Engineer: What surface of the target does this nanobody cover?

Analyst: A mostly helical patch, with a neighbouring strand and loops, on a RusA family crossover junction endodeoxyribonuclease from Pseudomonadota. It mixes charged and hydrophobic side chains. All structures and outcomes here are computed predictions, plausible but unconfirmed by measurement.

Engineer: The target sequence is: MAKARALTLILPFPPSMNSYWRHVGEKVLISEKGRAYRKAVIDCIWQVVGAKQFGDARVAVTLQLIPPDRRKRDIDNFNKALFDALSHAGIWNDDEQIDDLHVIKQPANKTAAMVRVVITDLAQIAV

The starting binder is: QVQLQESGGGLVQAGGSLRLSCAASGRPVSSLNMGWFRKAPGKEREFVAAISGRDGTIYYADSVKGRFAFSRDNAKNTVYLQMNSLKPEDTAVYYCVAGPGFTKKLPDEDEYDYWGQGTQVTVSS

This is the structural model for those sequences.
Amino acid sequence: MAKARALTLILPFPPSMNSYWRHVGEKVLISEKGRAYRKAVIDCIWQVVGAKQFGDARVAVTLQLIPPDRRKRDIDNFNKALFDALSHAGIWNDDEQIDDLHVIKQPANKTAAMVRVVITDLAQIAV
Amino acid sequence: QVQLQESGGGLVQAGGSLRLSCAASGRPVSSLNMGWFRKAPGKEREFVAAISGRDGTIYYADSVKGRFAFSRDNAKNTVYLQMNSLKPEDTAVYYCVAGPGFTKKLPDEDEYDYWGQGTQVTVSS
Repeated sequence: MAKARALTLILPFPPSMNSYWRHVGEKVLISEKGRAYRKAVIDCIWQVVGAKQFGDARVAVTLQLIPPDRRKRDIDNFNKALFDALSHAGIWNDDEQIDDLHVIKQPANKTAAMVRVVITDLAQIAV
Repeated sequence: QVQLQESGGGLVQAGGSLRLSCAASGRPVSSLNMGWFRKAPGKEREFVAAISGRDGTIYYADSVKGRFAFSRDNAKNTVYLQMNSLKPEDTAVYYCVAGPGFTKKLPDEDEYDYWGQGTQVTVSS
């Protein structure tokens, strides 16, 4: 009877944290790349941005990273940039709501680099 | 996607008035945070005024309170900035901006993803 609510998003491959933010003195500000990424995320999902999808719900998140090339990348370098863009887009209120995170790095694909994001409301998952 | 088109800028003497318009397409302005920022030569971009998409609350920078009036016409999908008692210090390029209607900190330029091309306002002394 109860169904797990899941949202699947196909988004552009996220920038690294160092590319997303810039430092001006002691301040941390969003970079030009960061602003471009935020806009790209909104443009992909705009139909859902104006209605908070998960609000304050506790969520599980699965990320499938398909990078654009075979350069060495730490698997966790992209999470915070992606989560900032999702928070800004209104998918949830704050990424601290993520209680369960799975990150899978997949083979590079130059022409189809992306991140597949699956978000599941933990209150609605049968155990 | 949202596209923004400003109009109504120009040259005016100090003490005069102008009305800026910003026509939006792609989404209803009532669902967006909509606002105005300005950039004067040699200065950082600064917040002028905005309306919350969440509850319709209007915010003004202290420097324009009582002189500028922000309004929204949902039927025309357009926002306006009525600028009265203009001063030479108001000389700038004025940018219409839009962002998600649920975001906070409306004076923060980083909360706006869409920017118009800008319209020049020049106030002569």

Numbering is sequential along each chain, with no antibody scheme. So if I introduce R54->K/P100->A/T103->N into the binder, does binding go down?

Analyst: Yes, predicted binding drops. In the binder's CDR3 loop, P100 rests against target I42 and H88, while binder R54 and T103 have no steady partner. Alanine may cover that patch less well, but the mutant cannot be placed confidently and the replacements are not separated.

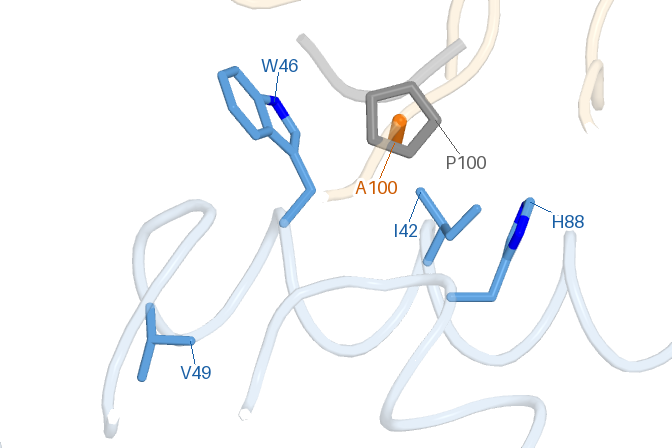
P100->A near target I42, W46, V49 and H88, with the old side chain gray, the new orange and target residues blue. Only one of the repeated predictions is pictured each time, with dashes for its possible hydrogen bonds; the text follows the consensus of the predictions, so the two can differ.

Engineer: With T103->N/D110->E/D113->R, does the binder become less sticky?

Analyst: Yes, far less sticky in the prediction. Binder D110 forms a salt bridge with target R35, and binder D113 lies against target I42 and H88, hydrogen bonding to the histidine. The mutant's contacts are uncertain, though arginine plausibly suits this positively charged neighbourhood poorly.

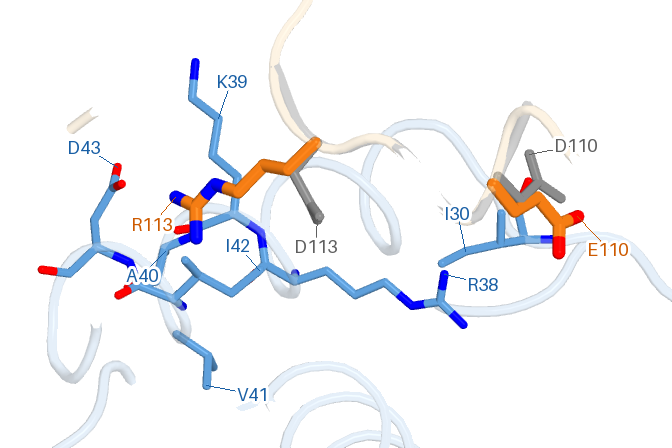
D113->R/D110->E laid onto the earlier design's pose, near target I30, R38, K39 and I42.

Engineer: Does D110->T bind more tightly than the running best?

Analyst: No, modelled binding is weaker, with no reliable placement. Besides its salt bridge, the aspartate touches target I30 and has a backbone hydrogen bond with target R38. Neutral threonine probably leaves target R35 without its countercharge.

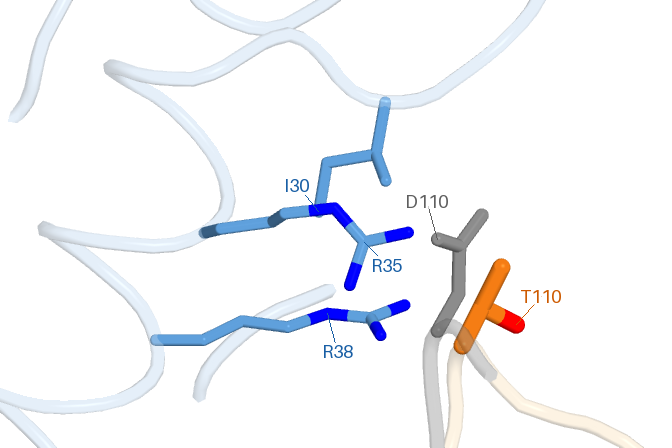
D110->T beside target I30, R35 and R38.

Engineer: Does Y114->R hold on more tightly?

Analyst: Seemingly not; its predicted grip loosens greatly. The tyrosine lies against target K39 and W46 and hydrogen bonds to target D43. Arginine could in principle pair with that acid, but no dependable arrangement emerges, suggesting that the aromatic ring matters.

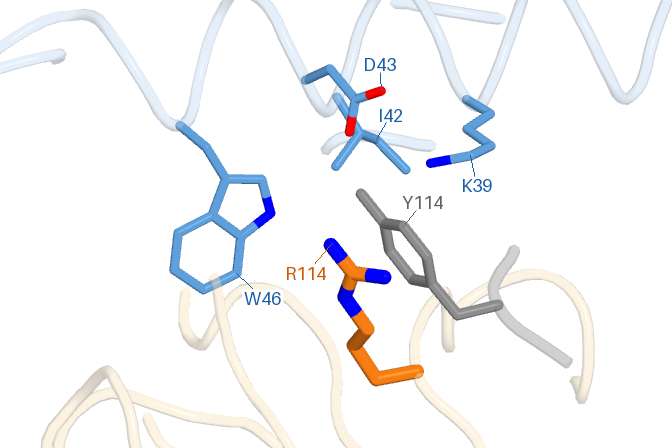
Y114->R among target K39, I42, D43 and W46.

Engineer: Quick check on R27->K/F102->L/Y114->I: gain, loss, or wash?

Analyst: A large predicted loss. Binder R27, in CDR1, and Y114 both lean on target W46, while binder F102 only grazes target A51. The new contacts are unresolved, but changing both partners of the tryptophan may be costly, and isoleucine lacks tyrosine's hydrogen-bonding hydroxyl.

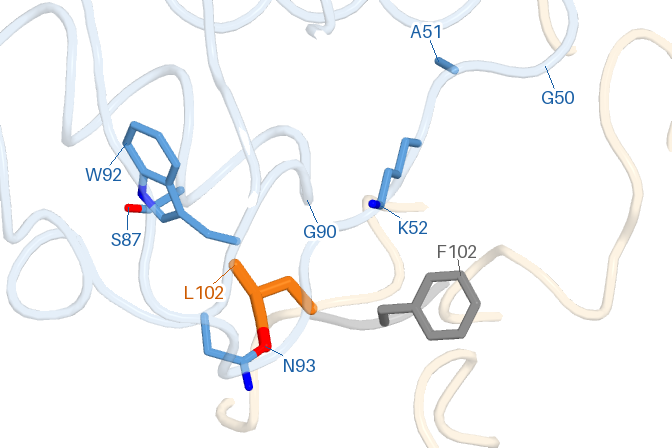
F102->L near target G50, A51 and G90.

Engineer: If I introduce D113->S, does binding go down?

Analyst: Yes, computed binding drops sharply, and the binder's position becomes uncertain. Serine can hydrogen bond, but it is shorter and uncharged, so it probably cannot reproduce aspartate's fit against target I42 and H88.

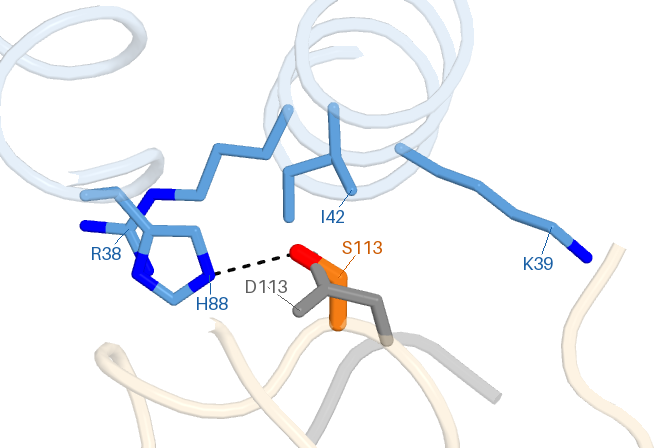
D113->S beside target R38, K39, I42 and H88.

Engineer: With R54->K alone, does the binder become less sticky?

Analyst: No, it is predicted to be about equally sticky. Neither side chain at this CDR2 position steadily contacts the target. That points to P100->A or T103->N for the first mutant's loss. The starting design remains the running best.

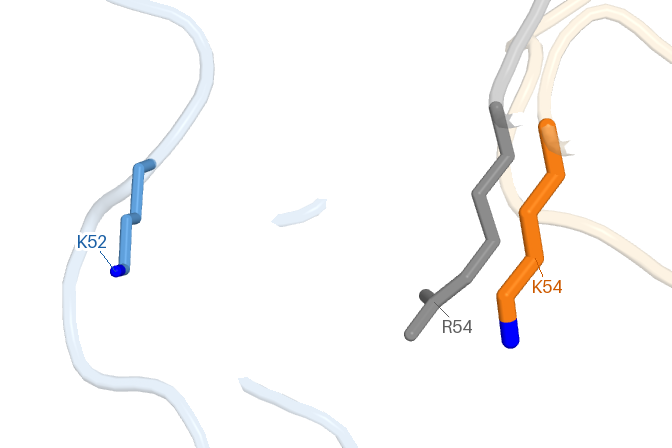
R54->K with target K52.

Engineer: Does D110->S/E111->D/D113->N bind more tightly than the running best?

Analyst: No, expected binding is far weaker. The acids facing target R35 and H88 become neutral, and binder E111, which just brushes target R38 and H88, shortens. Lost charge is a reasonable explanation, although there is no trustworthy structure to confirm it.

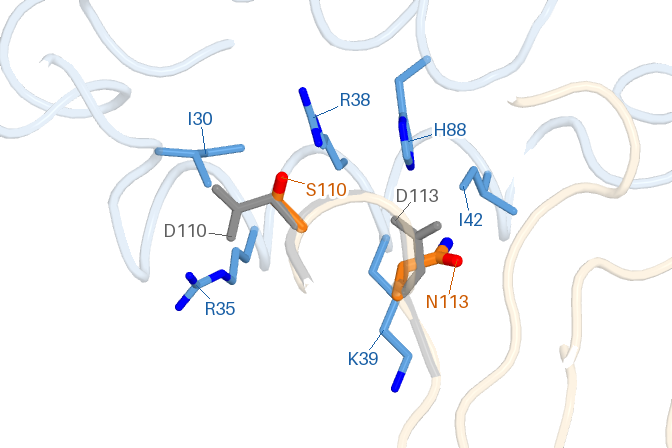
D113->N/D110->S laid onto the earlier design's pose, near target R35, R38, I42 and H88.

Engineer: Does P100->R/F102->W/D110->E hold on more tightly?

Analyst: Seemingly not; its modelled grip is much looser. A charge replaces the proline beside hydrophobic target I42, a larger ring replaces the phenylalanine, and the acid facing target R35 lengthens. Any could contribute, and the mutant's geometry is unclear.

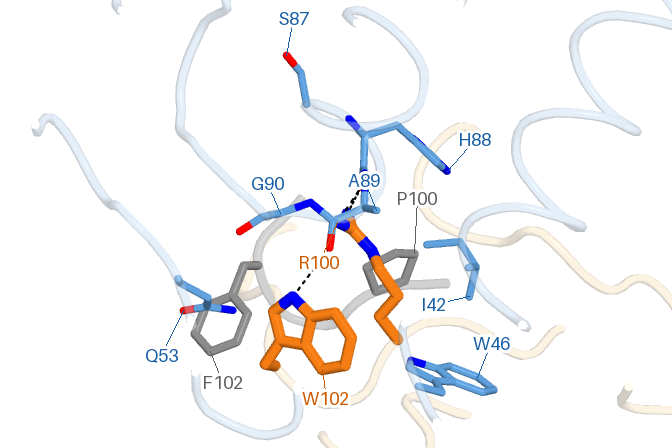
P100->R/F102->W near target I42, W46, H88 and G90.

Engineer: F102->I: gain, loss, or wash?

Analyst: A predicted wash. Phenylalanine skims target A51, whereas isoleucine settles against target G90. The position seems to tolerate this hydrophobic exchange, but the replacement is not kept.

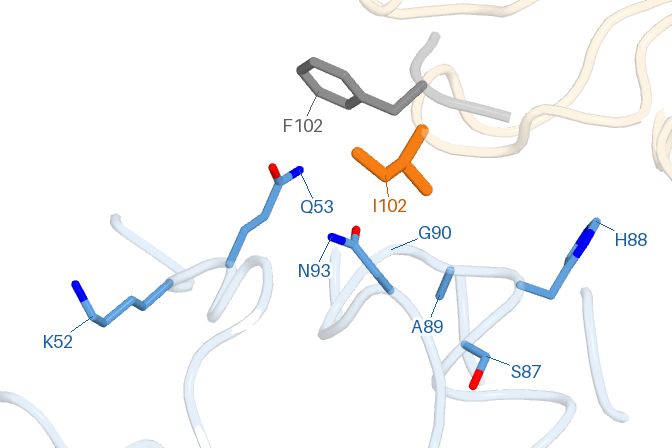
F102->I near target H88, A89 and G90.

Engineer: If I introduce G53->R/P100->V/F102->Y, does binding go down?

Analyst: Yes, it is expected to drop. Binder G53, in CDR2, has no steady contact, whereas P100 meets target I42 and H88. Replacing glycine and proline can reshape loops, and tyrosine adds polarity, but without a convincing placement the cause stays open.

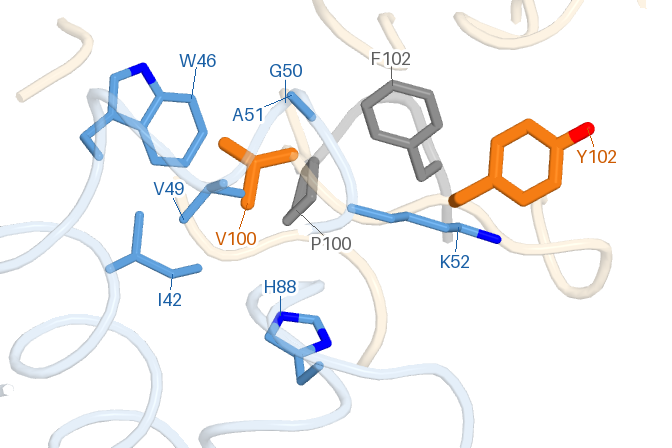
F102->Y/P100->V laid onto the earlier design's pose, near target I42, V49, A51 and H88.

Engineer: With R27->K, does the binder become less sticky?

Analyst: Yes, less sticky by prediction. Arginine rests on target W46, and lysine's contacts cannot be assigned. Both are positive, so arginine's flat guanidinium group may be what suits the tryptophan ring.

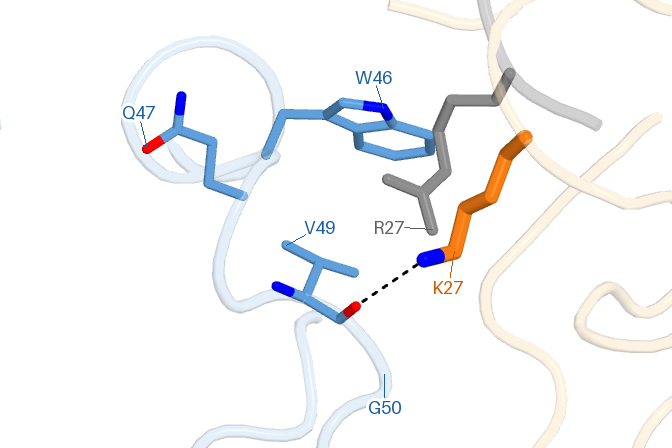
R27->K beside target W46, Q47, V49 and G50.

Engineer: Does P100->A/E109->W/D113->I bind more tightly than the running best?

Analyst: No, computed binding is far weaker, with no clear docking. Binder E109 has no steady partner, but P100 and D113 both contact target I42 and H88. Isoleucine's side chain cannot keep the hydrogen bond to that histidine, which may be part of the cost.

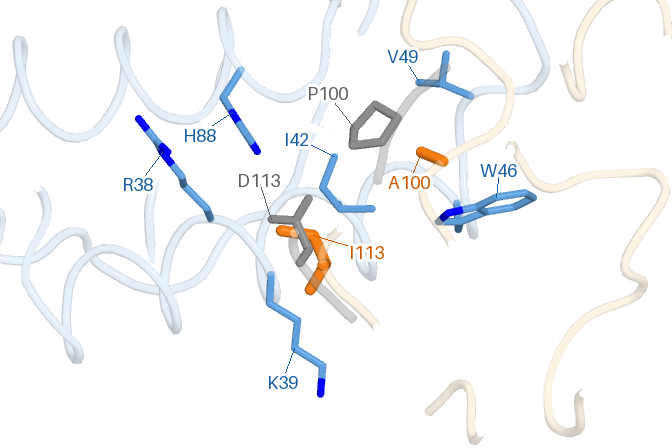
D113->I/P100->A near target R38, I42, W46 and H88.

Engineer: Does R27->L hold on more tightly?

Analyst: Seemingly not; its predicted grip loosens, and its placement is doubtful. Taken with lysine, this suggests that neither charge nor hydrophobicity alone substitutes for arginine against target W46.

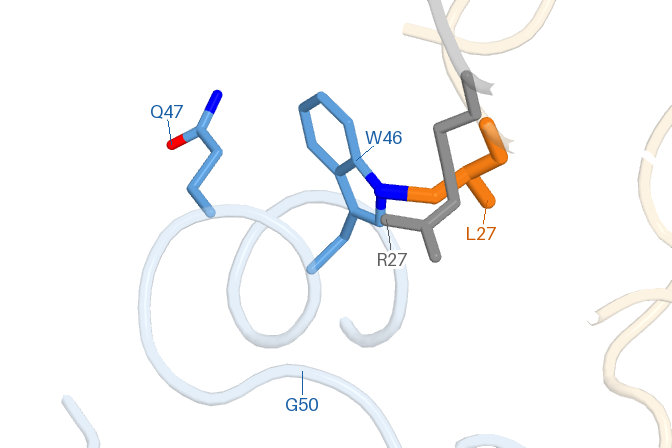
R27->L beside target W46, Q47 and G50.

Engineer: T103->S: gain, loss, or wash?

Analyst: A computed loss. This CDR3 threonine has no steady target contact and the mutant has no reliable pose, so contacts do not explain it. Its branched side chain might help shape the loop.

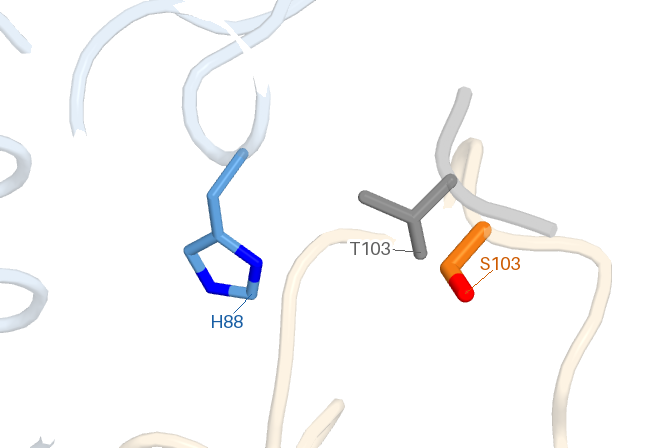
T103->S near target H88.

Engineer: If I introduce P100->L/E109->D/D110->T, does binding go down?

Analyst: No, predicted binding goes up, and this mutant becomes the running best. Leucine keeps proline's contact with target I42 and meets target A89 in place of H88. Threonine retains the contact with target I30 and the backbone hydrogen bond with target R38. The salt bridge to target R35 now comes from binder D109.

D110->T alone is a predicted loss, so the neighbouring aspartate plausibly compensates for its missing charge, while leucine may fill the hydrophobic patch better. Their separate contributions are unknown.

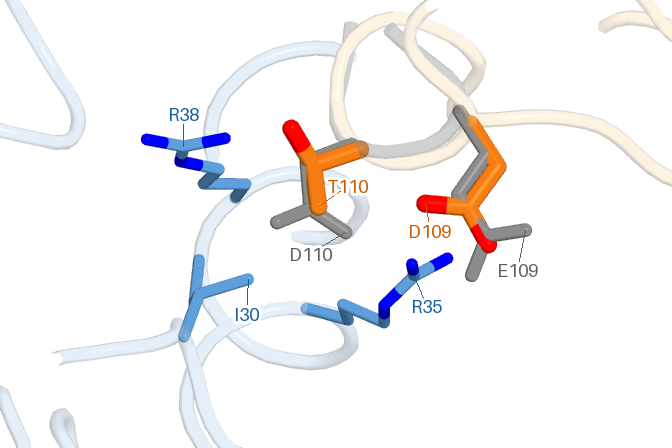
D110->T/E109->D beside target I30, R35 and R38.

Engineer: With T103->H added to that, does the binder become less sticky?

Analyst: No, it is predicted to become stickier, and the replacement is kept. Where threonine has no steady partner, histidine lies against target H88 and hydrogen bonds to its backbone. The ring probably supplies both reach and a well-placed polar group. Binder F102 also gains contact with target G50.

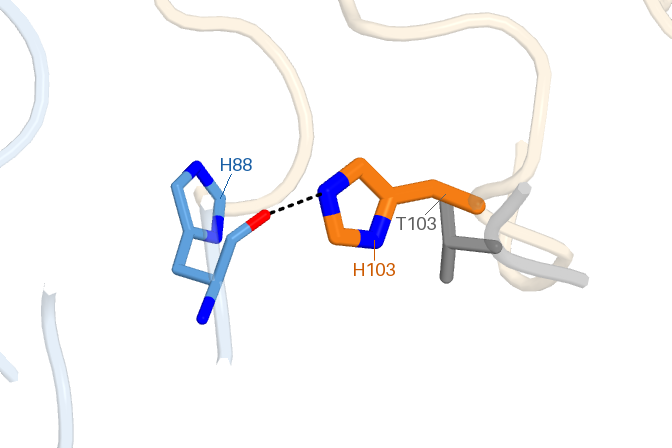
T103->H beside target H88.

Engineer: Which design is best overall?

Analyst: The one carrying P100->L/T103->H/E109->D/D110->T. Its predicted binding is far better than the starting design's, with moderate confidence in the interface. Its sequence is: QVQLQESGGGLVQAGGSLRLSCAASGRPVSSLNMGWFRKAPGKEREFVAAISGRDGTIYYADSVKGRFAFSRDNAKNTVYLQMNSLKPEDTAVYYCVAGLGFHKKLPDDTEYDYWGQGTQVTVSS

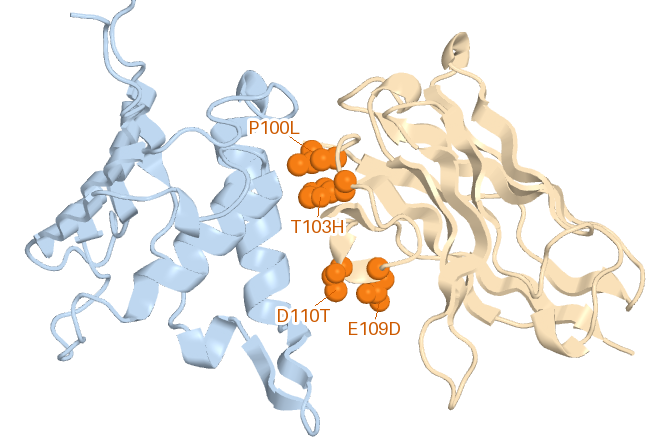
The whole final complex, with the target pale blue, the binder pale orange and side chains that differ from the start as orange spheres.

Engineer: What does this target want from a binder?

Analyst: The predictions favor an interface carried mainly by CDR3. Hydrophobic side chains suit binder positions 100 and 102: L100 covers target I42, V49 and A89, and F102 meets target G50, A89 and G90. Binder H103 and D113 both pack against and hydrogen bond with target H88. Target R35 appears to want an acidic partner, here binder D109, while binder T110 holds target I30 and R38. Binder framework R45 also lies near target R35, a possible repulsion that no mutant tests.

The predictions also favor keeping binder R27 against target W46, and aromatic Y114 against target K39 with its hydrogen bond to target D43. They argue against lysine or leucine at binder position 27, serine at 103 or 113, arginine at 114, and removing the acid at 110 without supplying another within reach of target R35.